# Substitutions in a minibinder against an archaeal transglycosylase SLT domain protein

The target was a transglycosylase SLT domain protein from an uncultured archaeon.

Target sequence: MKKLLFVIFMLCSAAAWAQDIYDNAELVTGCPAWILRGIAGTESGYNPAAVGDDGISVGMFQINERYHDERARKYGEYNPYNSEQAVLIAGYIMADNIRRLSDILDAIAAYRQGVTGVRKHGRTEWYVNKVYKYGVKKYHE

Starting binder: MTMEEKLAAALRKLQRTVEESGLADDPGVKKLLARLEEFVAKSPDLGEAVEAAESVIWIVRKAAKYREAQQ

Predicted structure:
Amino acid sequence: MKKLLFVIFMLCSAAAWAQDIYDNAELVTGCPAWILRGIAGTESGYNPAAVGDDGISVGMFQINERYHDERARKYGEYNPYNSEQAVLIAGYIMADNIRRLSDILDAIAAYRQGVTGVRKHGRTEWYVNKVYKYGVKKYHE
Amino acid sequence: MTMEEKLAAALRKLQRTVEESGLADDPGVKKLLARLEEFVAKSPDLGEAVEAAESVIWIVRKAAKYREAQQ
Repeated sequence: MKKLLFVIFMLCSAAAWAQDIYDNAELVTGCPAWILRGIAGTESGYNPAAVGDDGISVGMFQINERYHDERARKYGEYNPYNSEQAVLIAGYIMADNIRRLSDILDAIAAYRQGVTGVRKHGRTEWYVNKVYKYGVKKYHE
Repeated sequence: MTMEEKLAAALRKLQRTVEESGLADDPGVKKLLARLEEFVAKSPDLGEAVEAAESVIWIVRKAAKYREAQQ
């Protein structure tokens, strides 16, 4: 009895750190973990190797690497294919979106459209709904 | 270097990183450090403990960089 519970606890502890990348990102960026989970699901289906936008958007968070040097100056160097690093970058992008737009739904949409795009055209509801769908599923499980 | 010595070195490096960052009193960093401490204390795998410590070092450095950019 005690040995089985101990083994289960130990396995959960190791898995918990690997599963905590979203929670760790929330702690330092302020972006809610469910949003980061939702973006990862929406952008790539949780695929760290995903490539989109003719090779420009890469990794689980589909970070647009056209702006890599600018982001590296702001957040330090990062590897967008490393999901532990990429979730931090996505979190800081979202922190900037939240600060600049003040509305959380607009900030979520801005991950796809940019802040300027949301300001000019309003938020794209299908994107926000999809982020909610992926992100809320984790909270209901 | 033994894995125990690697872990001790990583934890000293983390302490220095937190002190030099100016984030020792940041509520998010404090919670992150508490989470790491619990993981390290309970982990049977010292290699994973070292990796977790290095991950937190990386996170704290990014948080410091971001704060500097915000001025």

All structures and binding outcomes here were computed rather than measured.

## Trial 1: p.Tyr66Arg

Binder Tyr66, in helix 3, packed against target Tyr75 and Tyr92 and hydrogen-bonded to Asp96. The p.Tyr66Arg variant was predicted to perform on par with the starting design, which was kept. The binder docked differently, with Arg66 hydrogen-bonding to the target's Leu27 backbone and touching Thr29 and Gly30, so the tie said little about the original site.

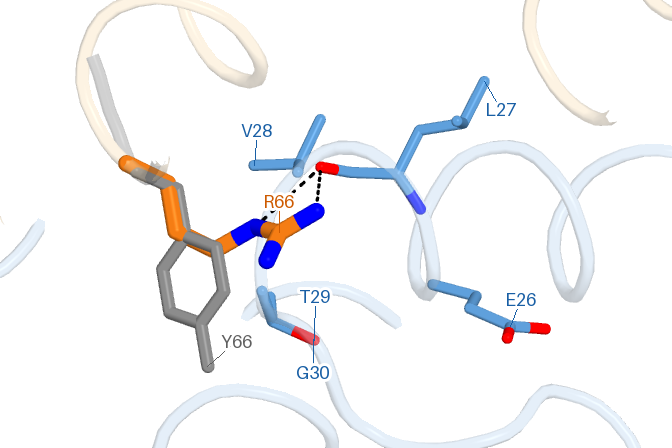
p.Tyr66Arg near target Leu27, Thr29 and Gly30, with the old binder overlaid on the new pose (old side chain gray, new orange, target blue). Each close-up shows one of several predicted models, with close polar atoms joined by dashes; some don't hold up in repeat predictions, and the text doesn't count them.

## Trial 2: p.Pro44Glu and p.Tyr66Ile

Binder Pro44, in a loop, had no stable target contact, while Tyr66 lay against the target's tyrosine pair. Predicted affinity sank below the best design so far. Glu44 reached target Phe6, and Ile66 still touched both tyrosines but could not hydrogen-bond to Asp96. Either substitution could have been responsible.

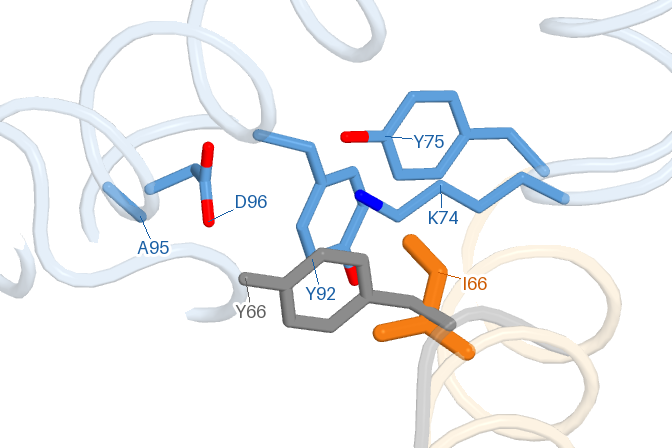
p.Tyr66Ile beside target Tyr75, Tyr92 and Asp96.

## Trial 3: p.Leu32Ile and p.Arg35His

In binder helix 2, Leu32 touched target Asn24 and Leu27, and Arg35 formed salt bridges with Asp20 and Asp23. The pair was expected to weaken the complex greatly. No reliable pose emerged. Histidine is shorter than arginine and mostly neutral, and isoleucine is less suited to helices than leucine, so both were plausible causes.

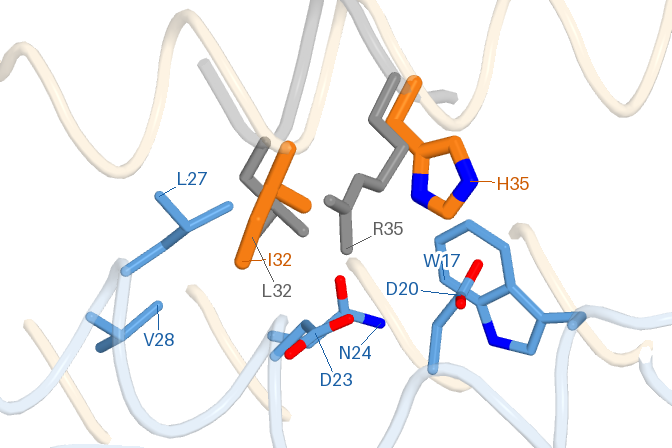
p.Leu32Ile and p.Arg35His near target Asp20, Asp23, Asn24 and Leu27.

## Trial 4: p.Phe39Met and p.Ala52Leu

Binder Phe39 (helix 2) and Ala52 (helix 3) both rested against target Trp17. This variant was flagged as probably much looser than the best design so far. Its placement was uncertain. Leucine may have crowded the tryptophan, or methionine may have supported it less well than a flat ring.

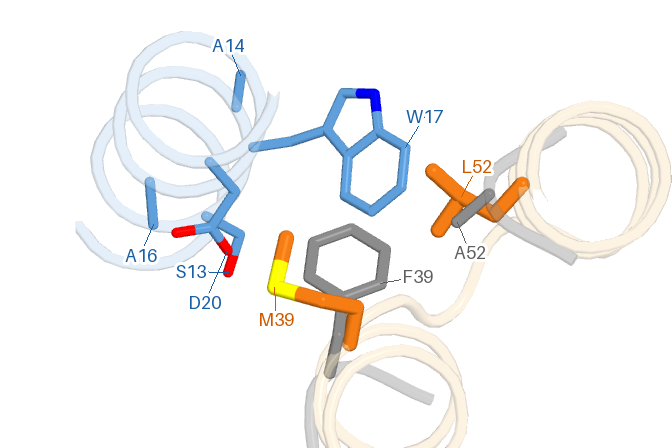
p.Phe39Met and p.Ala52Leu around target Trp17.

## Trial 5: p.Leu36Gly and p.Phe39Tyr

Binder Leu36, in helix 2, shared target Trp17 with Phe39. Together these substitutions produced looser predicted binding. Gly36 only grazed Trp17, while Tyr39 touched it along with Ser13 and Ala14. Glycine removes hydrophobic surface and destabilizes helices, making it the likelier, though unproven, cause.

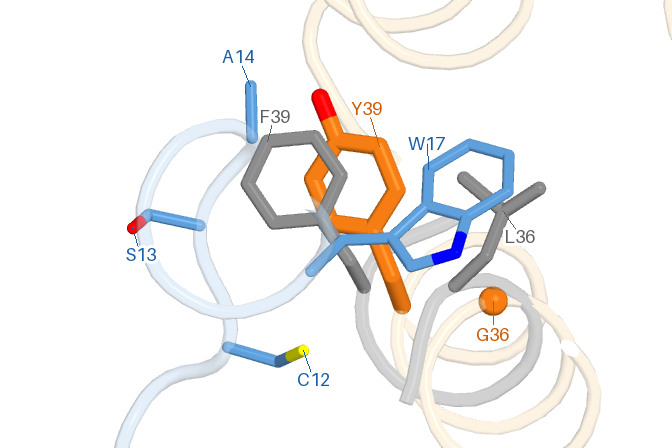
p.Leu36Gly and p.Phe39Tyr near target Ser13, Ala14 and Trp17, with the old binder overlaid on the new pose.

## Trial 6: p.Leu36Phe and p.Glu48Trp

Binder Leu36 sat against target Trp17, and Glu48, in helix 3, only brushed Ala14. After these substitutions, the binder showed a predicted loss in affinity. Phe36 made little contact with Trp17, and Trp48 just skimmed target Cys12. The added bulk apparently found nowhere useful to pack.

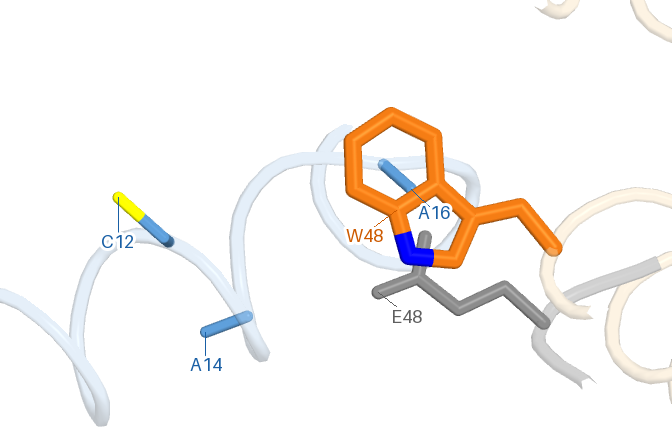
p.Glu48Trp near target Cys12, Ala14 and Ala16.

## Trial 7: p.Lys62Glu and p.Ala69Val

In binder helix 3, Lys62 touched target Tyr75 and Gly76 and hydrogen-bonded to the Glu77 backbone, while Ala69 touched Lys74. The variant was predicted to perform far worse than the best design so far, still the starting sequence. It could not be placed confidently. Glutamate cannot donate hydrogen bonds to backbone carbonyls as lysine can, though valine may also have hurt.

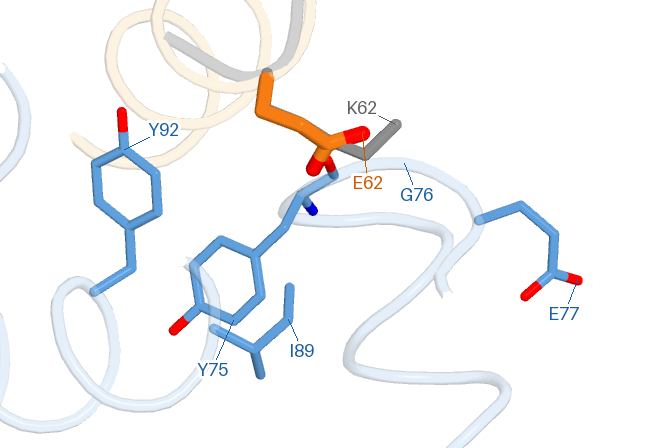
p.Lys62Glu near target Tyr75, Gly76 and Glu77, overlaid on the earlier pose.

## Trial 8: p.Trp58Pro and p.Tyr66Ala

Binder Trp58, in helix 3, lay against target Tyr78, Gln85 and Leu88, and Tyr66 contacted Tyr75, Tyr92 and Asp96. Predicted affinity rose far above the best design so far, and both substitutions were carried forward.

Pro58 had no stable target contact. Ala66 still touched both tyrosines, and its backbone hydrogen-bonded to that of target Lys74. Binder Lys62 gained a hydrogen bond to the target's Gly76 backbone, while Arg35 lost its salt bridge to Asp23. Removing the large rings, perhaps with a proline-induced bend, may have let helix 3 settle closer. Neither substitution was tested alone.

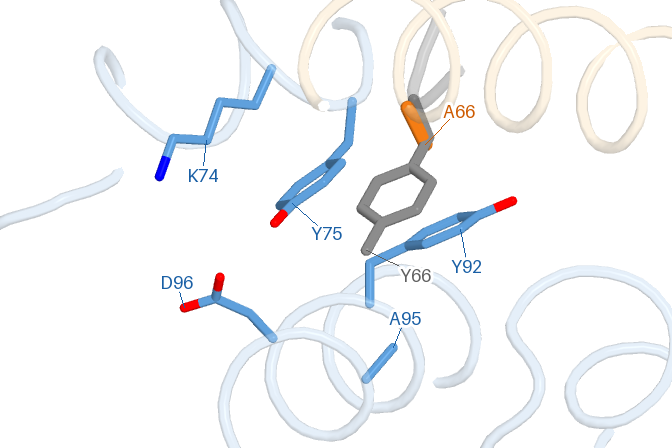
p.Tyr66Ala beside target Lys74, Tyr75 and Tyr92.

## Trial 9: p.Leu32Phe

Binder Leu32 now touched only target Asn24. The substitution was expected to weaken the complex severely relative to the trial 8 design. No dependable pose remained. Since isoleucine had also appeared in a poorly ranked variant, leucine's particular shape may have mattered more than hydrophobicity.

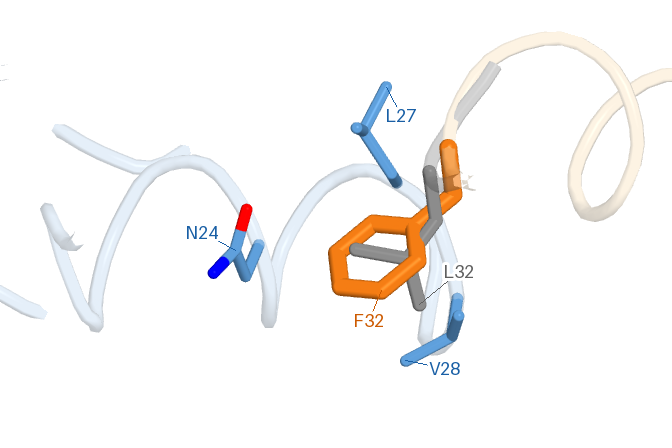
p.Leu32Phe near target Asn24, Leu27 and Val28, overlaid on the earlier pose.

## Trial 10: p.Pro44Ala

Binder loop residue Pro44 still lacked a lasting target contact. The variant was flagged as probably indistinguishable from the best design so far and was not kept. Ala44 made no lasting contact either, which likely explained the tolerance.

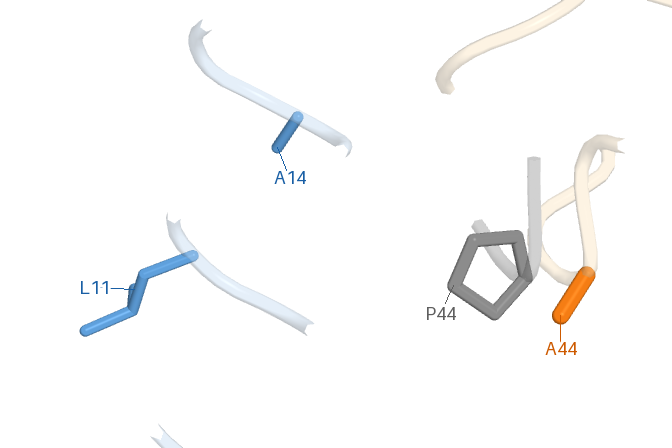
p.Pro44Ala with target Leu11 and Ala14.

## Trial 11: p.Ala66Leu

Binder Ala66 touched target Tyr75 and Tyr92 and shared a backbone hydrogen bond with Lys74. Leucine produced much looser predicted binding, with no convincing pose. Tyrosine and arginine had been accommodated before Pro58 arrived, so any shortage of room was probably specific to the newer arrangement.

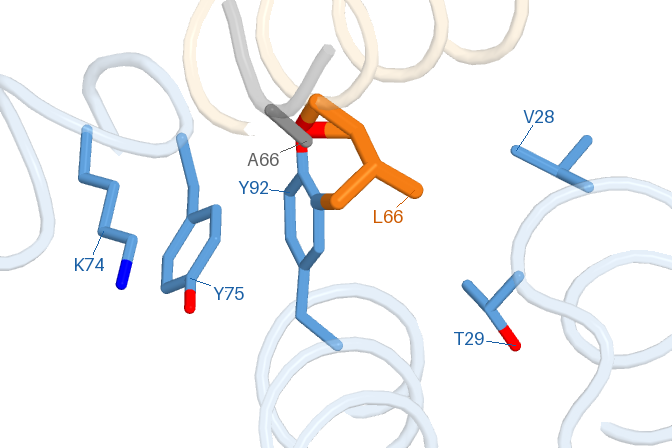
p.Ala66Leu near target Lys74, Tyr75 and Tyr92.

## Trial 12: p.Phe39Tyr and p.Ala69Val

Binder Phe39 had no consistent target contact in this background, and Ala69 touched target Lys74. After both substitutions, the binder showed a large predicted loss in affinity. Tyr39 met target Trp17 and Val69 still touched Lys74, but the backbone bond between binder Ala66 and Lys74 disappeared. The branched valine may have nudged helix 3 away.

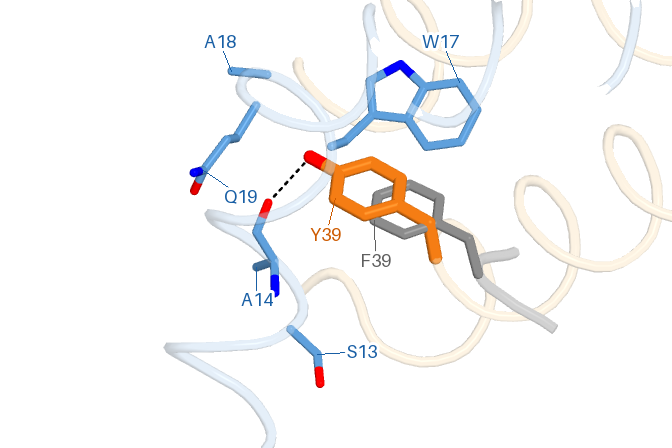
p.Phe39Tyr near target Ser13, Ala14 and Trp17.

## Trial 13: p.Phe39Tyr

Binder Phe39, without a consistent target contact, was now replaced alone. The variant was predicted to perform about as well as the best design so far, which stayed. Tyr39 again met target Trp17. That pointed to Val69 as the main liability in trial 12, and strengthened the suspicion of Gly36 in trial 5.

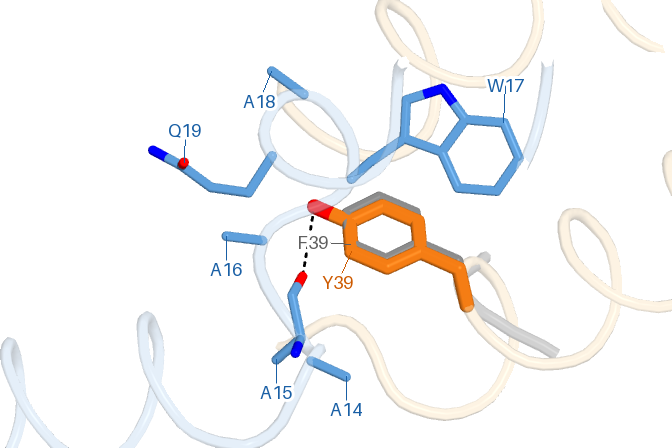
p.Phe39Tyr beside target Ala14, Trp17 and Ala18.

## Trial 14: p.Lys62Arg

Binder Lys62 hydrogen-bonded to the backbone of target Tyr75, Gly76 and Glu77 and packed against Tyr75 and Leu88. Predicted affinity rose above the best design so far, and Arg62 was carried forward. It kept those contacts and also reached target Ile89 and Tyr92. Its broad, flat guanidinium group probably filled the site better while preserving the positive charge and hydrogen-bond donors.

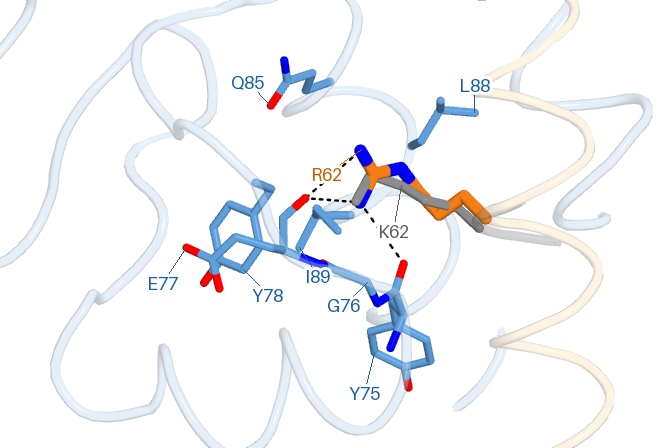
p.Lys62Arg among target Tyr75, Gly76, Glu77, Leu88 and Ile89.

## Trial 15: p.Arg35Ile and p.Glu48Ala

Binder Arg35 formed a salt bridge with target Asp20 and hydrogen-bonded to Asn24, while Glu48 only grazed Ala14. The pair was expected to weaken the complex greatly relative to the trial 14 design. No trustworthy pose emerged. Isoleucine can make neither polar interaction, so it was the stronger suspect, though it was not isolated.

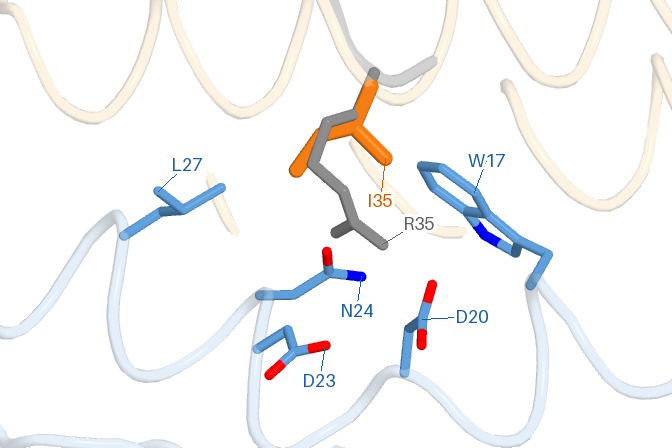
p.Arg35Ile near target Asp20, Asp23 and Asn24, overlaid on the earlier pose.

## Trial 16: p.Gly28Ala and p.Ala66Pro

Binder Gly28, in helix 2, brushed target Leu27, and Ala66 touched Tyr75 and Tyr92. This variant was flagged as probably far looser than the best design so far. Its pose was unresolved. Proline may have distorted helix 3 at a contact point, although an effect of Ala28 could not be excluded.

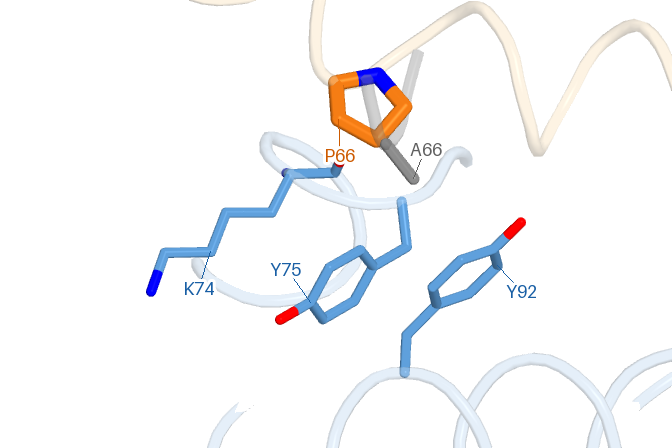
p.Ala66Pro near target Lys74, Tyr75 and Tyr92, overlaid on the earlier pose.

## The resulting design and the target's preferences

The overall best came from trial 14 and carried p.Trp58Pro, p.Lys62Arg and p.Tyr66Ala. It was predicted to bind far better than the start, with a confidently modelled interface.

Final binder: MTMEEKLAAALRKLQRTVEESGLADDPGVKKLLARLEEFVAKSPDLGEAVEAAESVIPIVRRAAKAREAQQ

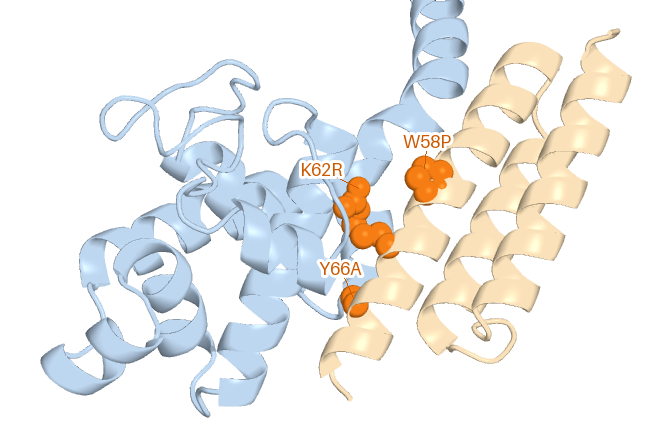
The final complex, with the target pale blue, the binder pale orange and the substituted side chains as orange spheres.

The predictions favored a hydrophobic cradle for target Trp17, made of binder Leu36, Phe39 (or tyrosine), Ala52 and Val56, with Ser55 adding a hydrogen bond. Nearby, they favored Leu32 against target Asn24 and a long, positive Arg35 facing Asp20. Binder Ile59 supplied hydrophobic contact with target Val28 and Leu88.

Around target Lys74 to Glu77, the predictions favored arginine at binder position 62 to bond with the backbone, and small alanines at 66 and 69, alongside Pro58. They argued most clearly against Phe32, Leu66 and Val69. Variants that removed the positive charge at 35 or 62, replaced Leu36, enlarged Ala52 or put proline at 66 also fared poorly, although each carried a second substitution.